Researcher: The surface this minibinder covers spans strands, helices and loops of its target, a DUF2023 family protein from the PVC group.

The target sequence is MQVFGHHVYEYRKGLRNLVLHTVRADELHAAIHRLELAEIEYQTYPVKNTDRVNIFFGAKESVDVIRVIGKDDLNHYTPEEDFMLGTMLGYDRRQQCVRYLEQRVKWEKRQAQSTEKSDVLDRGC

The starting binder is SIDEVIFAMIEKMVRDLGAQVGLDPSDVRSIAELLFDLLKNGGDEEALKEYLYDLFRAKGAYPFAAQFVVNEIFDGLEEISEEYEEMKRQQ

The predicted pose of the binder on its target:
């Protein structure tokens, strides 16, 4: 809960507009209560096969984007969603661009492999 | 011993957070050993962060998930480090 408290402080100071933090299930109600008392928007997603829960919290508009994406598994994002999340969380912007370009290439290779049996010549449309 | 307790705390943290990036038990223990060594003996923290990011990427984690889990691990290590110092003072 100490790290969670520091994240709430950083949000209140305007240093971050969206936070993602993982809490234990037995800490969840205390964390949510604190966010509700502070009138901070949030969305939770359980971490599959663990006693952990991911909490997105911050500005309403940022949390609404998370809700529109609506994915509880951080490894099911498209390259574009991954870029959006990293950028909204305040990761280094130039680094996020580099990572997006790398992930985009890998994504296209995986898509080409899955369609290779039926339409190899139509890749790039 | 205090060291054994701290190592167990680190290992549990790595196991729980690492579930999001597909770590297996041998990865968890190896990472916990690296983190405990950093905490006890110091070292190049940024190099270890880059190593873990690359490891998680090699396990198939997407860039966002890999970076997020690295960040959570080091936030958790800071908390464990404070606990370690407190336990040593009470000894």
């Amino acid at each position: 809960m100490q790290v969670f408290g520091h994240h709430v402080y950083e949000y209140r100071k305007g240093l971050r507009n969206l936070v993602l933090h993982t809490v234990r299930a037995d800490e969840l109600h205390a964390a949510i209560h604190r966010l509700e008392l502070a009138e901070i928007e949030y969305q939770t997603y359980p971490v599959k096969n663990t006693d952990r829960v991911n909490i997105f919290f911050g500005a309403k508009e940022s949390v609404d984007v998370i809700r529109v994406i609506g994915k509880d598994d951080l490894n099911h994002y498209t390259p574009e969603e991954d870029f959006m999340l990293g950028t909204m969380l305040g990761y280094d912007r130039r680094q996020q661009c580099v990572r997006y370009l790398e992930q985009r290439v890998k994504w296209e290779k995986r898509q080409a492999q899955s369609t290779e049996k039926s339409d190899v010549l139509d890749r790039g449309c | 011993s205090i060291d054994e307790v701290i190592f167990a705390m680190i290992e549990k943290m790595v196991r729980d957070l690492g579930a999001q990036v597909g770590l297996d038990p041998s990865d968890v223990r190896s990472i916990a050993e690296l983190l405990f060594d950093l905490l006890k003996n110091g070292g190049d923290e940024e190099a270890l962060k880059e190593y873990l990011y690359d490891l998680f990427r090699a396990k198939g984690a997407y860039p966002f998930a890999a970076q997020f889990v690295v960040n959570e691990i080091f936030d958790g290590l800071e908390e464990i480090s404070e606990e370690y110092e407190e336990m040593k003072r009470q000894q």

Modeller: The binder's fourth helix makes most of the contacts, crossing a hydrophobic patch bordered by polar residues. Every structure and binding effect here is computed, not measured.

Researcher: The first trial puts tryptophan in place of Phe68, which rests on target Leu20, His21 and Leu74. Keep or toss?

Modeller: Toss; predicted binding worsens greatly. Tryptophan hydrogen-bonds to the target's Leu20 backbone but leaves His21. The larger ring probably fits poorly.

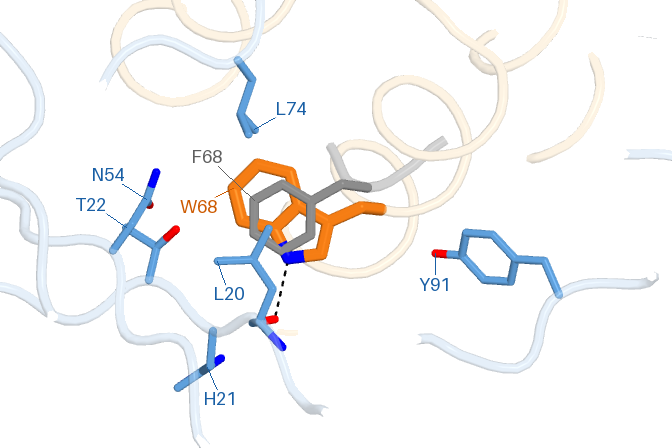
Tryptophan (orange) in place of Phe68 (gray), with target residues including Leu20, His21 and Leu74 in blue. Only one of the repeated predictions is pictured each time, with dashes for its possible hydrogen bonds; the text goes by what most predictions agree on, which may be fewer bonds.

Researcher: Binder Tyr62 lies against target Asn75 and Tyr77, hydrogen-bonding with Asn75. Does lysine in place of Tyr62 outperform the parent sequence?

Modeller: Yes, it is predicted to, and it carries forward. Lysine still touches target Asn75 but loses those hydrogen bonds, so the contacts don't readily explain the gain.

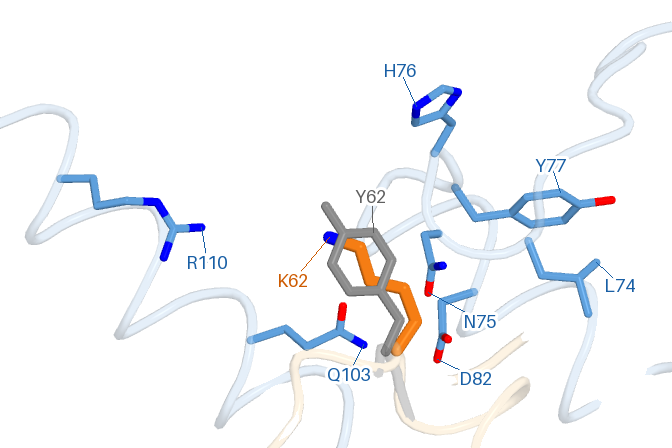
Lysine in place of Tyr62, near target Asn75 and Tyr77.

Researcher: Next come leucine in place of Asp16, valine in place of both Lys62 and Pro63, and threonine in place of Asn71. Asp16 salt-bridges target Arg52, Lys62 meets target Asn75, Pro63 sits against target Asp82, Arg99 and Gln103, and Asn71 grazes target Tyr91. True or false: this would outperform the parent sequence.

Modeller: False, it is expected to underperform badly. Threonine settles against target Tyr91, but the salt bridge and position 63's contact with target Asp82 vanish. Either loss could contribute.

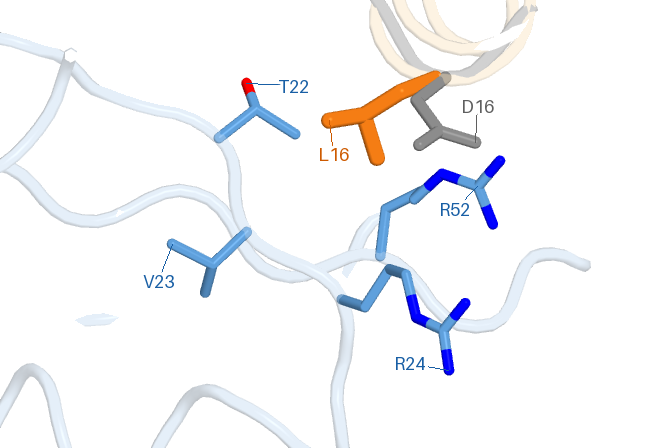
Leucine in place of Asp16, near target Arg52, with the old binder laid onto the new pose.

Researcher: Binder Leu17 touches target Thr22, and Ala19 brushes target Lys48 and Thr50. Do tyrosine in place of Leu17 and aspartate in place of Ala19 make the association less stable?

Modeller: Yes, the modelled association becomes less stable, although tyrosine keeps target Thr22 and aspartate salt-bridges target Arg52. Binder Glu72 loses its bond to the target's Thr22 backbone, perhaps through crowding by tyrosine.

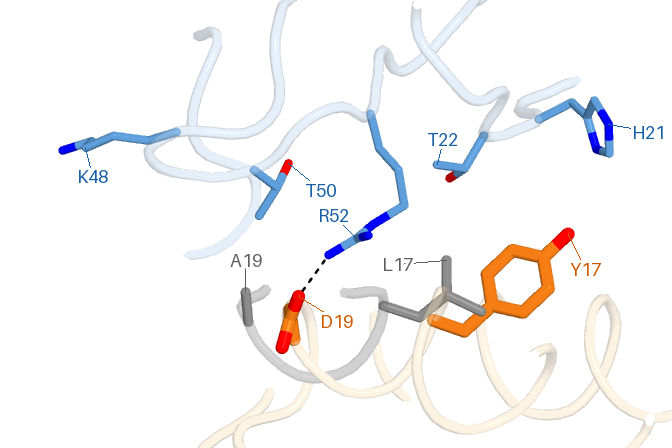
Tyrosine in place of Leu17 and aspartate in place of Ala19, near target Thr22 and Arg52.

Researcher: Take glutamate in place of Lys12, asparagine in place of both Arg57 and Lys62, and proline in place of Ala61. Lys12 skims target Asp51, Arg57 lies near target Lys106, and the others adjoin target Asn75. What is the impact on binding?

Modeller: Negative, the predictions say. Proline reaches target Gln103 and Arg110, but binder Asn62 makes only glancing contacts, and binder Pro63 and Phe64 lose packing against target Asp82. The altered loop may unseat the adjoining helix.

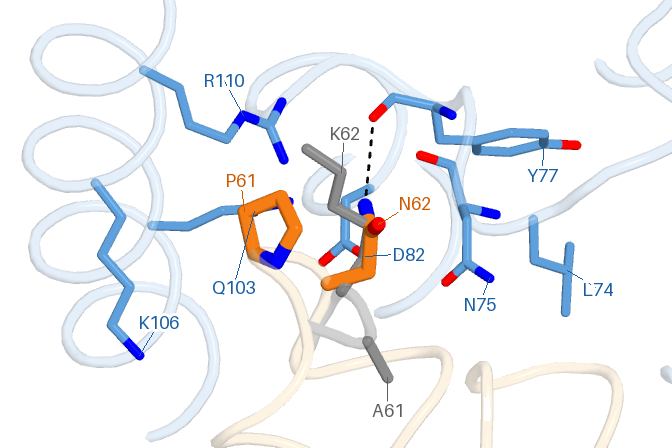
Asparagine in place of Lys62 and proline in place of Ala61, near target Asn75, Gln103 and Arg110.

Researcher: Binder Gln20 touches target Val47 and hydrogen-bonds to Asn54 and Asn75, while binder Ala61 grazes that same Asn75. Asparagine in place of Gln20, with arginine in place of Ala61: keep or toss?

Modeller: Toss; computed binding worsens. Both positions retain their contacts, leaving the cause unclear.

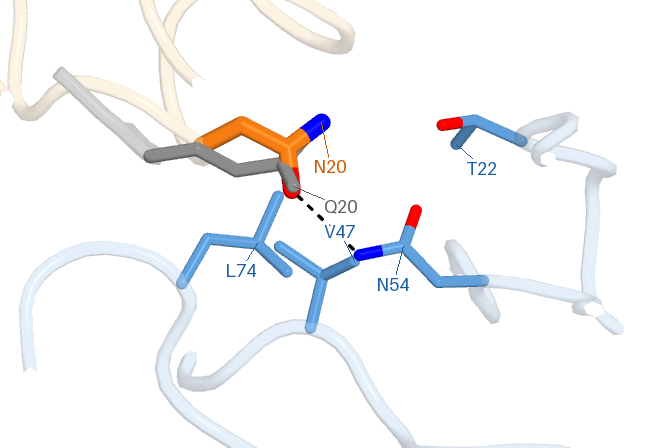
Asparagine in place of Gln20, near target Val47 and Asn54.

Researcher: Binder Pro63 meets target Asp82, Arg99 and Gln103, and Phe64 nestles against target Leu74, Tyr77, Asp82 and Leu85. Does alanine in place of Pro63, with tyrosine in place of Phe64, outperform the parent sequence?

Modeller: No, it is predicted to fall far short. Alanine retains only target Arg99, tyrosine shifts toward target Tyr91 and Gln96, and binder Tyr53 loses target Arg99. Either mutation might disturb this patch.

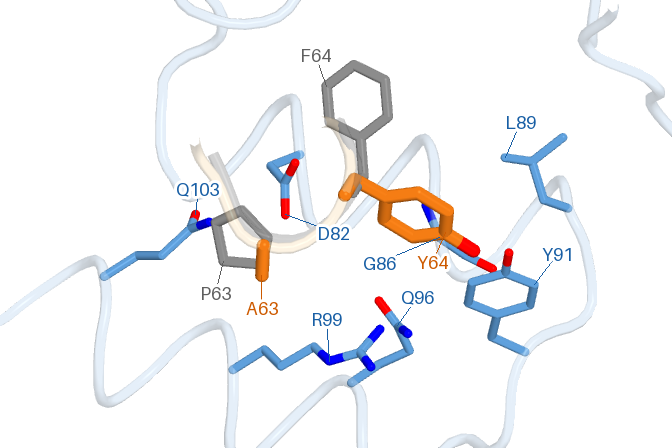
Tyrosine in place of Phe64 and alanine in place of Pro63, near target Asp82, Tyr91 and Arg99.

Researcher: True or false: asparagine in place of Pro63, alone, against the same target residues, would outperform the parent sequence.

Modeller: False, its modelled binding is far worse, despite new hydrogen bonds to target Asp82, Gln96 and Arg99. Proline's rigid ring probably shapes the start of the helix in a way extra polar contacts cannot replace.

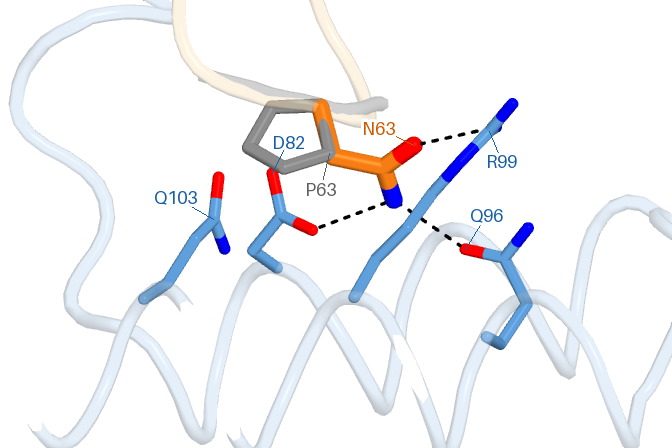
Asparagine in place of Pro63, near target Asp82, Gln96 and Arg99.

Researcher: Consider phenylalanine in place of Tyr53, isoleucine in place of Ala61, proline in place of Lys62 and arginine in place of Phe64. Tyr53 hydrogen-bonds to target Arg99, the loop pair adjoins target Asn75, and Phe64 covers target Leu74 and Leu85. Is the association less stable?

Modeller: Yes, much less stable in the prediction. Arginine salt-bridges target Asp82 but approaches the positive Arg99, while phenylalanine cannot supply tyrosine's hydrogen bond. Charge in a largely hydrophobic pocket may be costly, though no mutation is isolated.

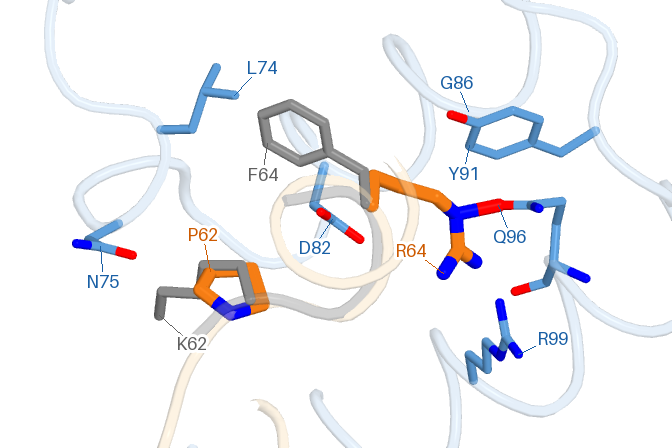
Arginine in place of Phe64 and proline in place of Lys62, near target Asn75, Asp82 and Arg99.

Researcher: Binder Leu17 rests on target Thr22, and Glu72 hydrogen-bonds to target His21 and Thr22. How would you describe the impact of isoleucine in place of Leu17 and tyrosine in place of Glu72?

Modeller: Strongly negative for predicted binding. Both new side chains hardly reach the target. Losing glutamate's hydrogen bonds to the strand is a plausible cause, though isoleucine may contribute.

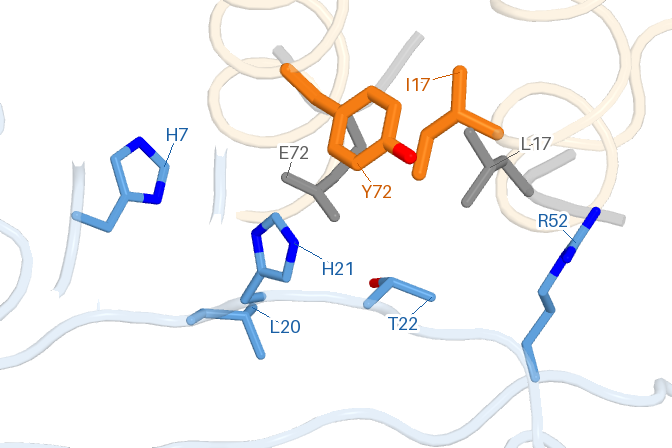
Tyrosine in place of Glu72 and isoleucine in place of Leu17, near target His21 and Thr22.

Researcher: Now methionine in place of Phe64, whose ring contacts target Leu74, Tyr77, Asp82 and Leu85. Keep or toss?

Modeller: Keep; predicted binding improves, and methionine joins the parent sequence. It retains target Asp82 and Leu85 and trades the others for Gly86 and Tyr91. A flexible, nonpolar chain probably follows this pocket better than a rigid ring.

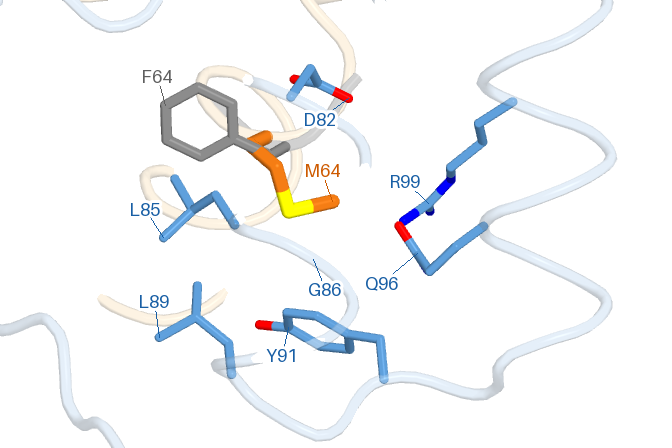
Methionine in place of Phe64, near target Leu85, Gly86 and Tyr91.

Researcher: Binder Asp3 has no lasting target contact, while Phe68 now touches target Leu20, His21, Thr22, Asn54 and Leu74. Does glutamate in place of Asp3, with histidine in place of Phe68, outperform the parent sequence?

Modeller: Yes, it is computed to bind better, and both carry forward. Histidine stays against target Leu20 and His21 and hydrogen-bonds to Thr22. A smaller, polar ring may suit this partly polar strand, although its effect isn't separated from glutamate's.

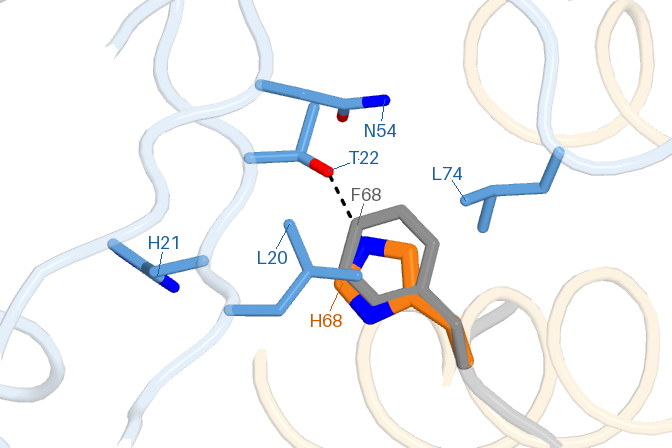
Histidine in place of Phe68, near target Leu20, His21 and Thr22.

Researcher: True or false: arginine in place of Lys49, which has no steady partner on the target, would outperform the parent sequence.

Modeller: False, the two are predicted to roughly tie, so lysine stays. Arginine finds no partner either, which likely explains it.

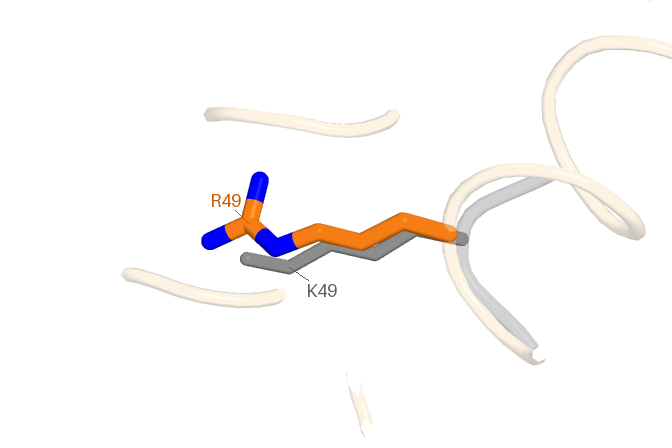
Arginine in place of Lys49, with no target residue close enough to draw.

Researcher: This trial has methionine in place of Gln20, aspartate in place of Asn71, phenylalanine in place of Glu78 and arginine in place of Tyr84. Gln20 contacts target Val47, Asn54 and Asn75, Asn71 hydrogen-bonds to target Tyr91, and the others lack steady contacts. Does the association become less stable?

Modeller: No, the modelled association becomes more stable, and all four enter the parent sequence. Methionine keeps target Val47 and Asn75 but loses Asn54, aspartate keeps target Tyr91, phenylalanine brushes target Gln2, and arginine stays clear. Binder Lys62 and Glu79 gain hydrogen bonds to the target backbone. These may help, but no single mutation can be credited.

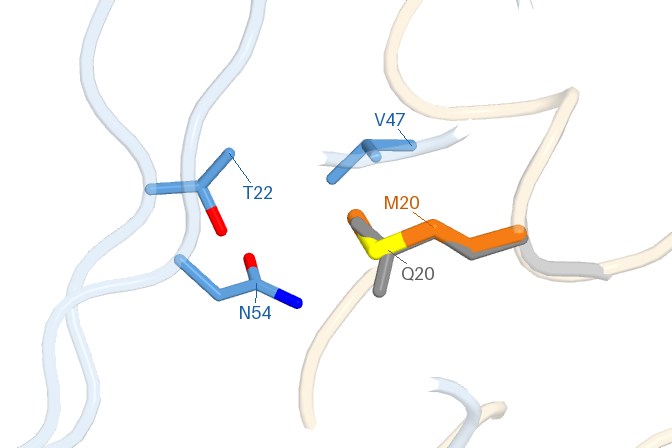
Methionine in place of Gln20, near target Val47 and Asn54.

Researcher: Binder Arg57 sits near the similarly charged target Lys106. What impact does threonine in place of Arg57 have?

Modeller: Most likely negligible, by prediction, so arginine stays. Threonine removes the like-charge pairing and makes no steady contact, suggesting that the repulsion costs little.

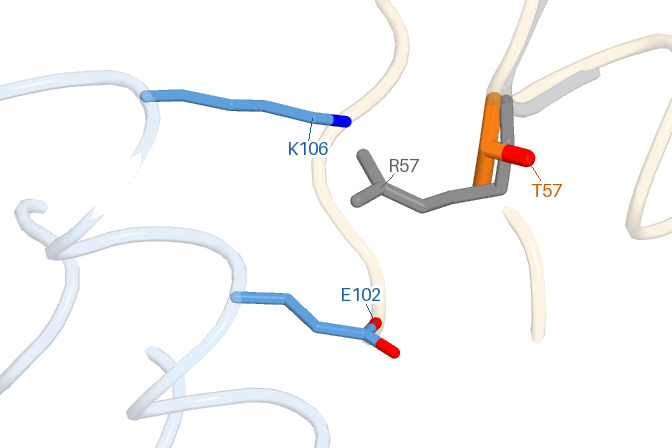
Threonine in place of Arg57, with target Glu102 and Lys106.

Researcher: Take tryptophan in place of Tyr53, tyrosine in place of Lys62, leucine in place of Glu72 and methionine in place of Glu79. The old residues hydrogen-bond, respectively, to the target's Arg99, its Asn75 and Tyr77, its His21 and Thr22, and its backbone from Met1 to Val3. Keep or toss?

Modeller: Toss; expected binding worsens sharply. The binder cannot be placed reliably, so its new contacts are unknown. Removing several polar anchors together may be responsible.

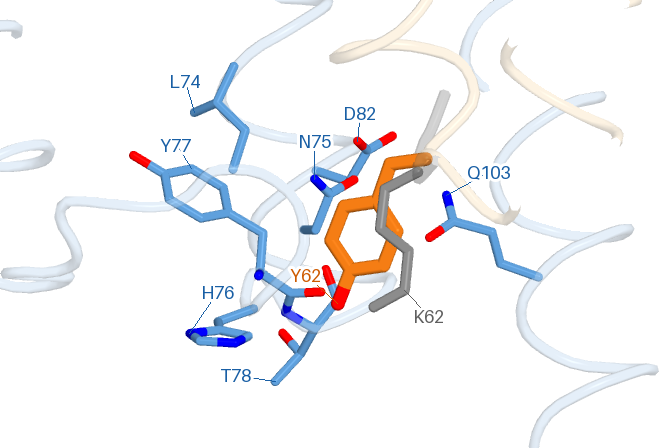
Tyrosine in place of Lys62, near target Asn75 and Tyr77, with the variant laid onto the earlier design's pose.

Researcher: Which design is best overall?

Modeller: The one carrying Glu3, Met20, Lys62, Met64, His68, Asp71, Phe78 and Arg84. It is predicted to bind far better than the start, with a confidently modelled interface.

Its sequence is SIEEVIFAMIEKMVRDLGAMVGLDPSDVRSIAELLFDLLKNGGDEEALKEYLYDLFRAKGAKPMAAQHVVDEIFDGLFEISEEREEMKRQQ

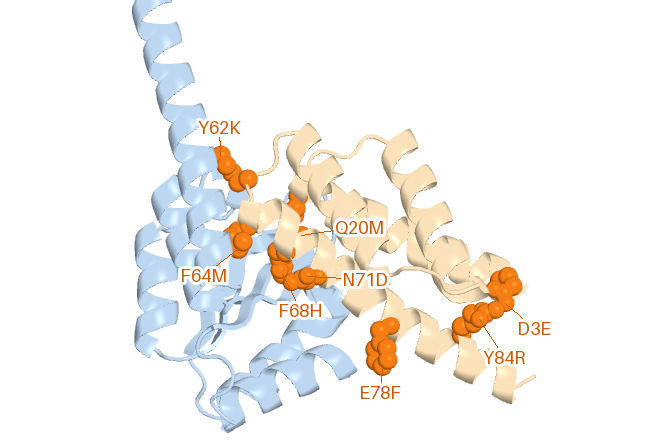
The final complex, with the target pale blue, the binder pale orange and the changed side chains as orange spheres.

Researcher: What does this target want from a binder?

Modeller: Along the binder's fourth helix, the predictions favor rigid Pro63 against target Asp82 and Arg99, flexible, nonpolar Met64 against target Leu85 and Tyr91, and a compact ring such as His68 beside target Leu20 and Thr22. Binder Glu72 and Glu79 accept hydrogen bonds from the target's strand and amino terminus.

Around these, the favored design has Asp16 paired with target Arg52, nonpolar Leu17 and Met20 on target Thr22 and Val47, Tyr53 bonded to target Arg99, and Lys62 at target Asn75.

The predictions argue against replacing binder Pro63 or putting tryptophan at position 68. Less certainly, since other mutations accompany them, they also disfavor tyrosine or arginine at position 64 and the loss of Glu72.